# Supplementary note: variants of a minibinder against a bacterial Roadblock/LAMTOR2 domain-containing protein

The target is a Roadblock/LAMTOR2 domain-containing protein from Bacteria.

Target sequence: MTDLNALLKLKGVFAAGTFSDDGKLTGYAGDLTEDAAAMAAAMCAANMHMARMQTDGFTAMSGESGWTPATGFSLAGPKFAVCVMGNTGVFARVGEASFNQIFKAMPAAK

Starting minibinder sequence: MDEDFRRIRYIERAPEDDDDLSDEEIEEARKELAELVREAIRNGDDIRLRRVSPGLRGLFIREFFKSSEVEVEIIVG

Backbone model:
Amino acid sequence: MTDLNALLKLKGVFAAGTFSDDGKLTGYAGDLTEDAAAMAAAMCAANMHMARMQTDGFTAMSGESGWTPATGFSLAGPKFAVCVMGNTGVFARVGEASFNQIFKAMPAAK
Amino acid sequence: MDEDFRRIRYIERAPEDDDDLSDEEIEEARKELAELVREAIRNGDDIRLRRVSPGLRGLFIREFFKSSEVEVEIIVG
């Protein structure tokens, strides 16, 4: 079980959630409506699948094994970012957050 | 290995939207796209997922990030 409240304690993180492989919201916490979390879950799950397809394709083209597996991603706008590892995601404020700290913490929260 | 994680970084621009859409129409489009995305994933339909997920991501970029673009980073390993 992912400890979403531990993730909310990270600097700049204001919401966190978990989702199934097919993009159903399975848990969320923080400053986010359930509807927004549900839409984000679908988007994040899709992005994880797209990232895996991308890295698999790059591996096939290059013949190098170091491009797979895709394990996470971030999307960063000017103010906010979403960071995902596996089936866990967080929303963070760009000027406050450390993406390296976030990506390190998400496996430990699992 | 404090081995370099391979990181793929790029800028993604959201597709142009129709500025005439109301907030309700945008939300309905997001709901429809989200369900199409979930269905494509459930069915293992990678072709459909590649076709429909950019629309959902674009709406998310414009509505949540209030931006026409985001920086994307994919973490490998």

All structures and binding effects described here are computed, not measured, and any of them could be wrong.

## L49->K/F65->Y

This variant is expected to hurt binding badly, so the starting design remains the best design so far. Both positions lie on the binder's second helix. L49 rests on the target's A46 and H49, while F65 sits against L75, G77, F80 and A81. With both mutations in place the model no longer settles on a reliable placement, so the new contacts cannot be read. A likely reason is polarity: lysine brings a charge, and tyrosine a hydroxyl, to surfaces that are largely nonpolar. The two effects are not separated.

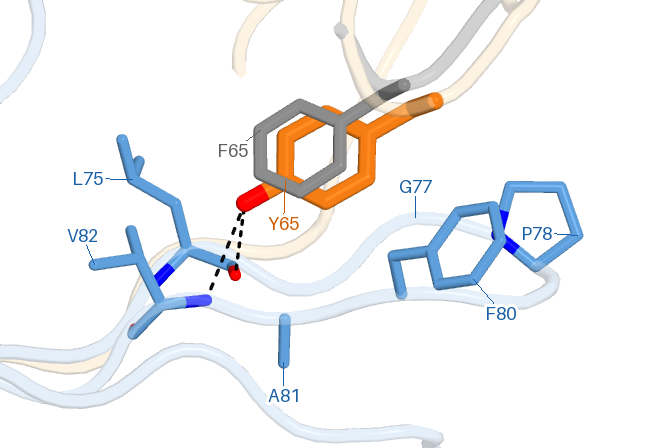
F65->Y beside the target's L75, G77, P78, F80, A81 and V82, with the old side chain in gray, the new one in orange and the target's residues in blue. Throughout, dashed lines are the polar contacts of just the one model drawn; the text follows the consensus of the predictions, so the two can differ.

## R38->H/R50->M

Little change in binding is expected from this pair, and the starting design is kept. R38, on the first helix, hydrogen-bonds through its side chain to the backbone of the target's G23 and A38, and lies against G23 and A42. H38 bonds instead to the backbone of D22 and touches G23, K24 and A42. On the second helix, M50 keeps the contacts of R50 with the target's M50 and M53. The binder's R42 loses its packing on D22. Histidine probably serves here because it is still polar enough to hydrogen-bond to the loop.

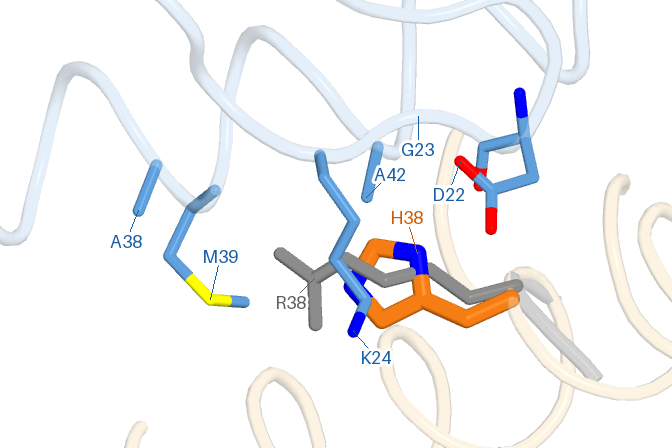
R38->H beside the target's D22, G23, K24, A38, M39 and A42.

## R30->K/V70->F

The prediction is again close to neutral, and the variant is not carried forward. R30 is on the first helix, where it packs against the target's M39; K30 hardly reaches that residue. V70 is on the second strand, and replacing it with phenylalanine moves its contact from A76 to the neighboring L75. The binder's R6 also loses its contact with W67. Position 70 stays nonpolar in either form, which may be why the swap is tolerated.

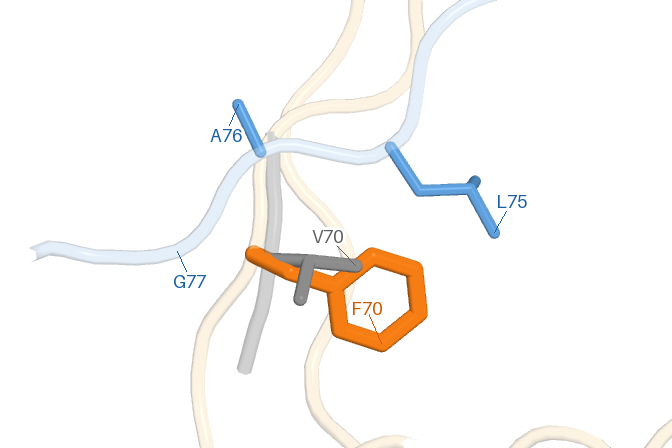
V70->F beside the target's L75, A76 and G77.

## I41->N/F65->Y

Binding is expected to suffer severely, and the starting design stays in place. I41, on the first helix, packs against the target's D22, A45, A46 and H49. F65 has the contacts with L75, G77, F80 and A81 already described. Neither new side chain can be placed with confidence. Asparagine is polar where isoleucine meets two alanines, and tyrosine again adds a hydroxyl at 65, so lost nonpolar contact is a plausible cause, though the pair does not show which mutation matters more.

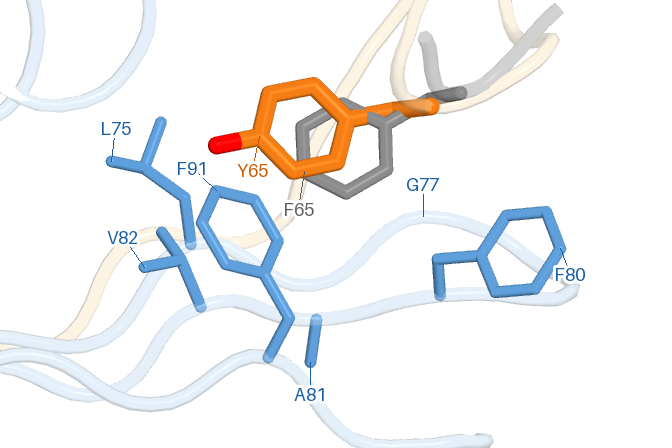
F65->Y beside the target's L75, G77, F80, A81, V82 and F91.

## M1->S/V76->L

This variant is expected to help, and it becomes the best design so far. Residue 1, in the binder's leading loop, has no steady contact with the target before or after. V76, on the second strand, packs against W67 and T68; L76 keeps W67 and exchanges T68 for A70. Elsewhere, R38 gains packing on D22 and V70 on L75, while R6 loses W67 and S67 loses P78. Leucine's larger nonpolar side chain may suit the tryptophan, but the two mutations are not tested apart.

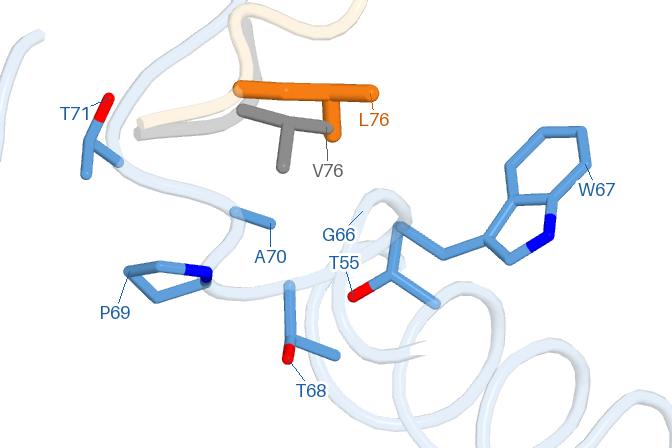
V76->L beside the target's T55, G66, W67, T68, P69, A70 and T71.

## K31->Q/E73->P

A large loss of binding is expected, and the M1->S/V76->L design is retained. K31, on the first helix, makes only a light contact with the target's D35. E73, on the second strand, pairs backbone to backbone with S74. The changed design has no dependable placement. Proline is generally a poor fit for a paired strand, which may be the main problem, although K31->Q cannot be excluded.

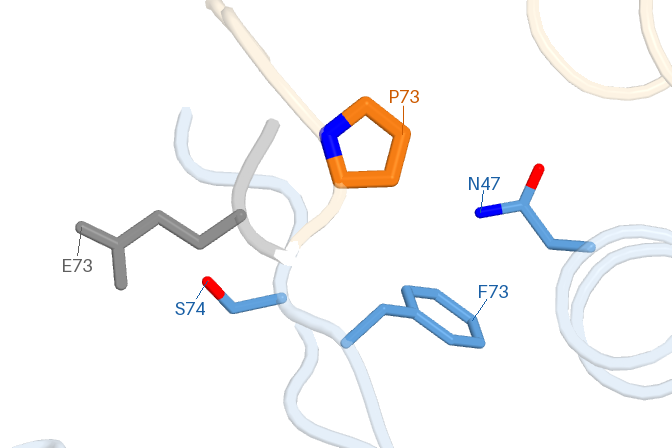
E73->P, laid onto the earlier design's pose, beside the target's N47, F73 and S74.

## R7->H/I41->L

Binding is expected to stay about level, so the best design so far does not change. R7, on the first strand, hydrogen-bonds to the target's N100, and H7 has no steady contact. On the first helix, L41 keeps everything I41 touches: D22, A45, A46 and H49. D46 gains a hydrogen bond to H49 and S67 gains packing on P78. Against that, R6 loses its bond to the backbone of G66, V37 its contact with A46, and R38 its contact with D22. Leucine and isoleucine are similar in size and equally nonpolar, which fits the small effect.

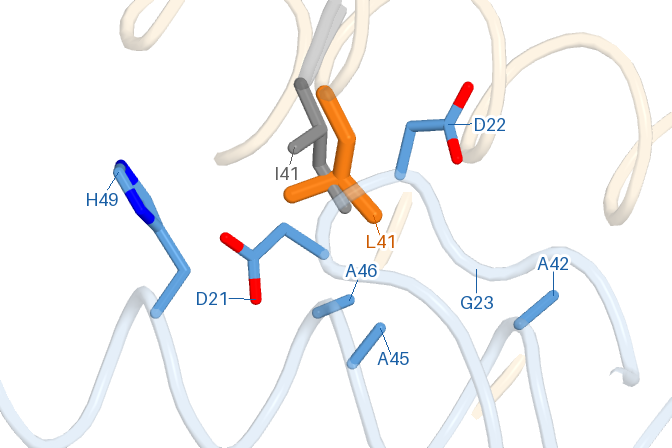
I41->L beside the target's D21, D22, G23, A42, A45, A46 and H49.

## I41->R/S53->L

This variant is expected to hurt badly, and it is dropped. R41 gives up D22, A45, A46 and H49 for a salt bridge with D21, and it comes near the target's R52, which carries the same charge. On the second helix, S53 barely meets A46 and M50, whereas L53 packs on both. Y10 gains a hydrogen bond to Q54, and L33 gains contacts with A42 and M43. R38, however, loses its bonds to the backbone of G23 and A38. The new salt bridge apparently does not repay the lost nonpolar contact at 41.

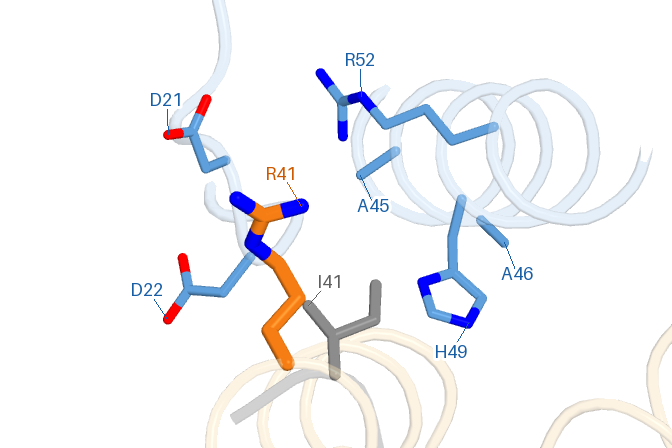
I41->R beside the target's D21, D22, A45, A46, H49 and R52.

## D46->A/V72->F

Much weaker binding is predicted, and the best design so far is unchanged. D46, at the start of the second helix, packs on the target's M53. V72, on the second strand, packs on L75. No trustworthy placement emerges for either replacement. Phenylalanine is much larger than valine and may not fit, but the lost D46 contact could matter too.

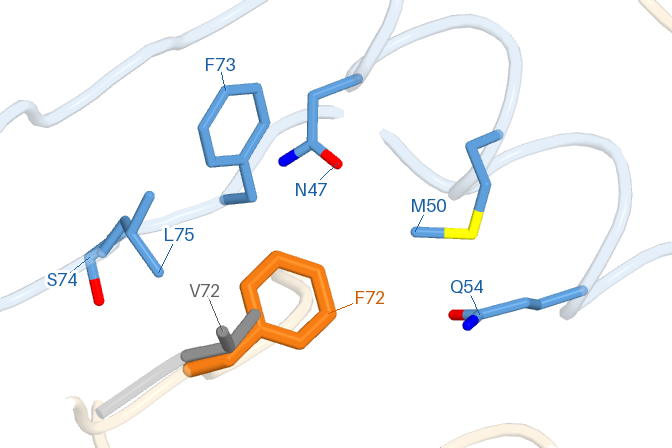
V72->F beside the target's N47, M50, Q54, F73, S74 and L75.

## F65->L/E73->Y

Here the pair is expected to help, and the variant becomes the best design so far. L65 keeps F65's contacts with the target's L75, F80 and A81. Y73 retains the backbone pairing with S74 and also packs on that residue. D4 gains a salt bridge with K104, R57 a contact with L75, and F60 one with V82. R7 loses its bond to N100, R38 its contact with D22, and F64 its contact with F80. Leucine keeps position 65 fully nonpolar, but the improvement cannot be assigned to one mutation.

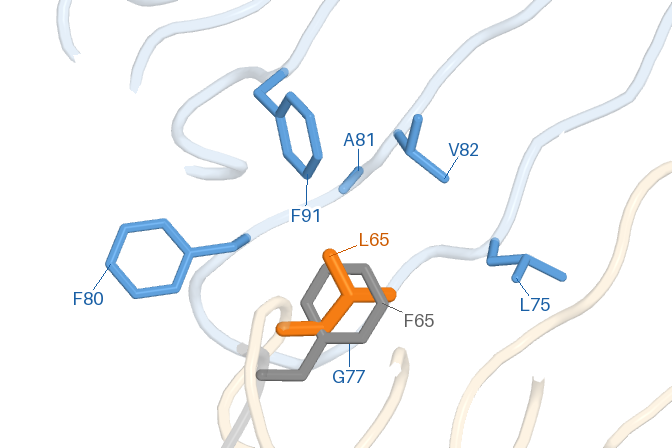
F65->L beside the target's L75, G77, F80, A81, V82 and F91.

## S53->G/E71->N

The expected result is a severe loss, and the F65->L/E73->Y design is kept. S53, on the second helix, only grazes the target's A46 and M50. E71, on the second strand, pairs through its backbone with A76. The model finds no reliable placement for the changed binder. The contacts at stake do not explain so large an effect.

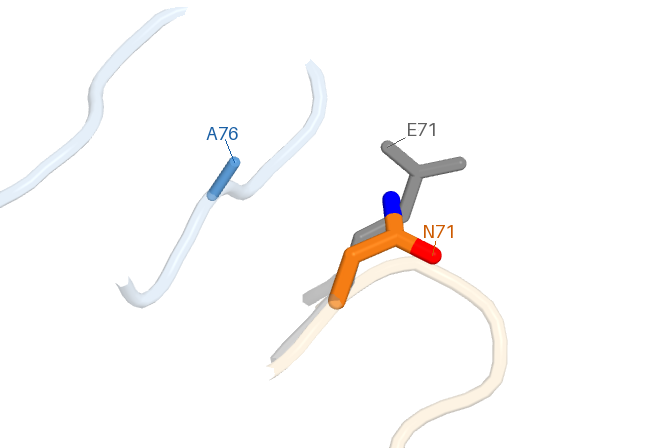
E71->N beside the target's A76.

## S67->E/Y73->K

Binding is expected to drop sharply, and the mutations are not kept. S67, in the loop before the second strand, lightly touches the target's G77 and P78. Y73 pairs with the backbone of S74 and packs on it. Neither E67 nor K73 can be placed with confidence. Both mutations add charge, but the contacts do not show why the penalty is so large.

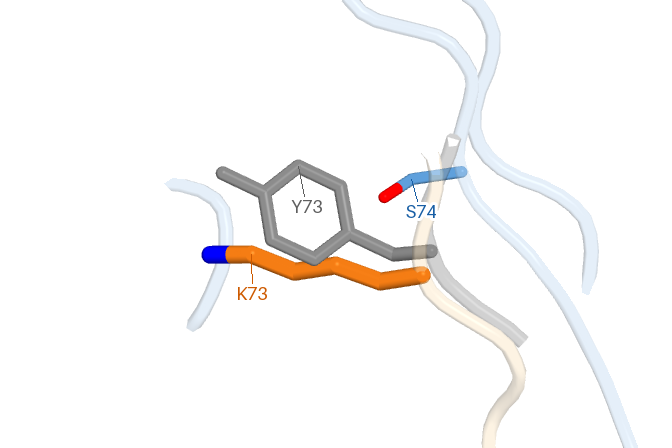
Y73->K beside the target's S74.

## I47->F/Y73->E

This pair is expected to make little difference, so the best design so far stands. Position 47, on the second helix, has no steady contact with the target in either form. E73 keeps the backbone pairing with S74 but loses the tyrosine's packing, and R57 loses L75. The shared backbone pairing may explain why glutamate is tolerated. The result also leaves the benefit of Y73 itself uncertain.

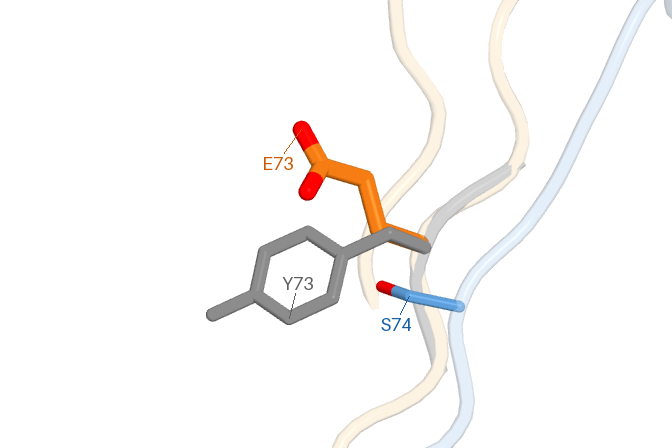
Y73->E beside the target's S74.

## R38->T/L65->F

A large loss is predicted, and the variant is set aside. T38 barely touches the target's D22 and A42, and the bonds from R38 to the backbone of G23 and A38 are gone. F65 packs on L75, F80, A81 and V82. K31 gains M39, but D4 loses its salt bridge with K104, R50 its contact with M50, and L56 its contact with M39. Because phenylalanine at 65 belongs to earlier designs and keeps good contacts here, the short threonine is the likelier fault.

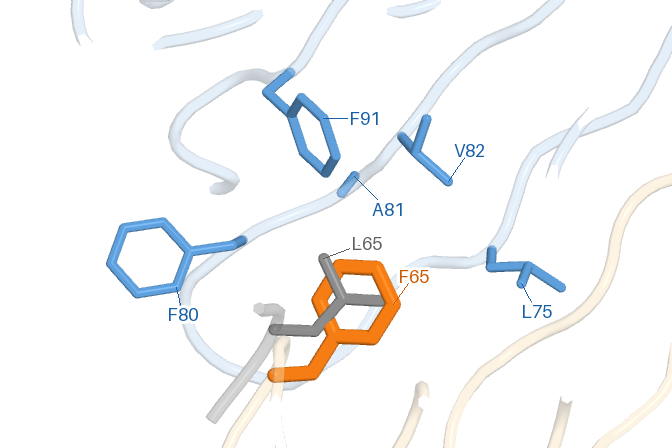
L65->F beside the target's L75, F80, A81, V82 and F91.

## V37->E/L65->V

This variant is expected to hurt binding severely, leaving the best design so far as it was. V37, on the first helix, packs on the target's A42 and A46; L65 packs on L75, F80 and A81. The model gives no dependable placement after the change. Glutamate would put a charge against two alanines, and valine is smaller than leucine, so either mutation could contribute.

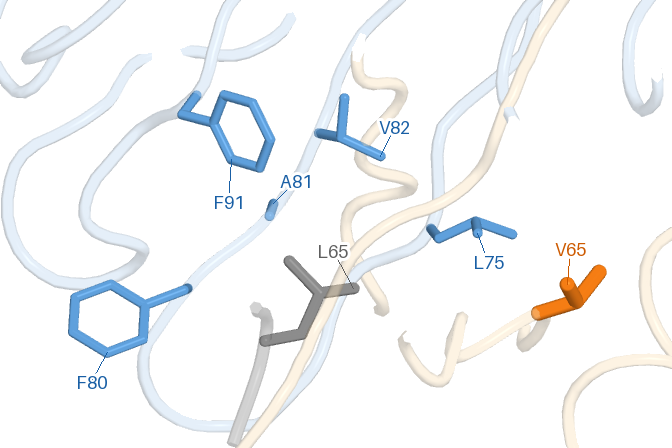
L65->V, laid onto the earlier design's pose, beside the target's L75, F80, A81, V82 and F91.

## R30->M/E71->N

The pair is expected to help, and it becomes the best design so far. M30 packs on the target's M39, as R30 does, and N71 keeps the backbone pairing with A76. L56 and F60 both lose contact with M39. An uncharged side chain may suit M39 better, though the contacts alone do not prove it. The same E71->N fails beside S53->G on the same parent design, which makes S53->G the likelier culprit there.

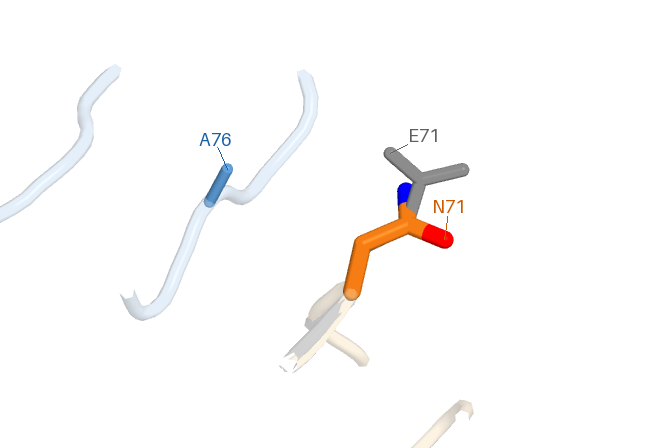
E71->N beside the target's A76.

## F5->W/R38->Y

Binding is expected to be far weaker, and the R30->M/E71->N design is retained. F5, in the leading loop, packs on the target's F103 and K104. R38 makes its usual bonds to the backbone of G23 and A38. No confident placement is found for W5 or Y38. Tyrosine is bulkier than the histidine tolerated at 38 and may crowd the site, but F5->W may share the blame.

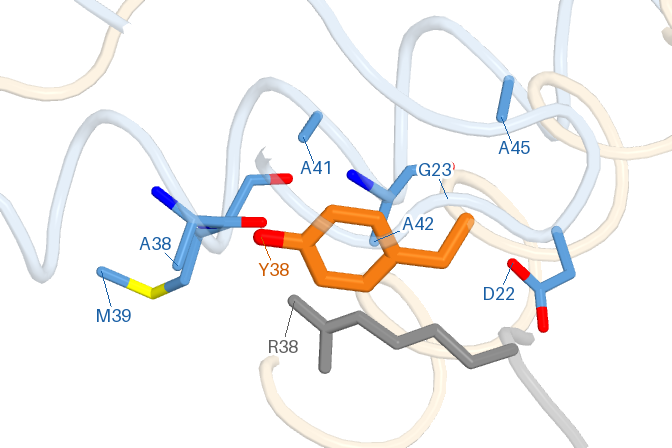
R38->Y, laid onto the earlier design's pose, beside the target's D22, G23, A38, M39, A41, A42 and A45.

## D46->N/L56->A

This variant is expected to hurt badly and is not adopted. N46 loses D46's contact with the target's M53. L56, in the middle of the second helix, packs on A42 and M43; A56 only brushes M43. F5 also loses K104, and L49 loses A46. Alanine is probably too small to replace leucine's nonpolar contact, though D46->N may add to the damage.

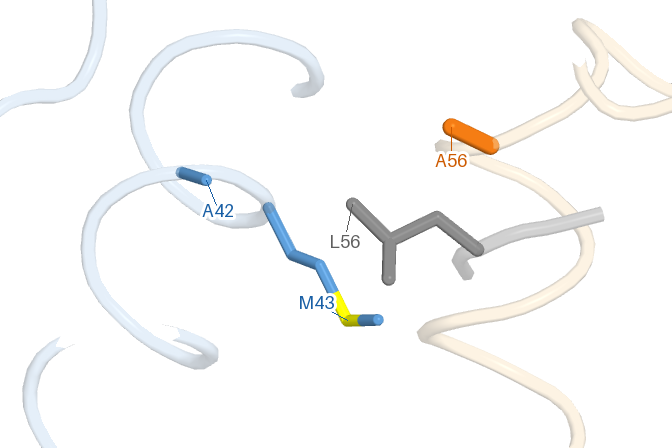
L56->A beside the target's A42 and M43.

## Overall best design

The R30->M/E71->N variant is the overall best. It also carries M1->S, V76->L, F65->L and E73->Y, and is predicted to bind far better than the starting design.

Final minibinder sequence: SDEDFRRIRYIERAPEDDDDLSDEEIEEAMKELAELVREAIRNGDDIRLRRVSPGLRGLFIREFLKSSEVNVYIILG

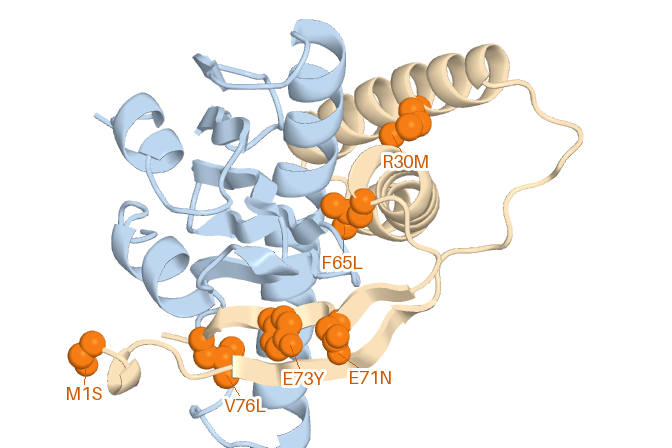
The whole final complex, with the target in pale blue, the binder in pale orange and the side chains that differ from the start as orange spheres.

## What this target wants from a binder

The predictions favor a nonpolar face on the binder's two helices. Position 41 needs isoleucine or leucine against the target's D22, A45, A46 and H49; both variants with a polar or charged residue there fare badly. Position 65 favors leucine or phenylalanine against L75, F80 and A81, while tyrosine fails in both pairings. V37, L49 and L56 also appear to need their nonpolar side chains, though each is tested only alongside another mutation.

Position 38 should reach the backbone of the target's loop and helix: arginine does so, histidine is tolerated, and threonine and tyrosine appear in poor variants. D46 is best left alone, since both variants that change it do badly. Methionine is a good candidate at 30, facing M39.

On the second strand, backbone pairing with S74 and A76 seems to matter more than the side chains at 73 and 71. Tyrosine and glutamate both work at 73, and asparagine can work at 71, but proline at 73 is a risk. Leucine at 76 is favored against W67. The main things to avoid are charge or added polarity on the nonpolar face, and side chains too short to keep their contacts.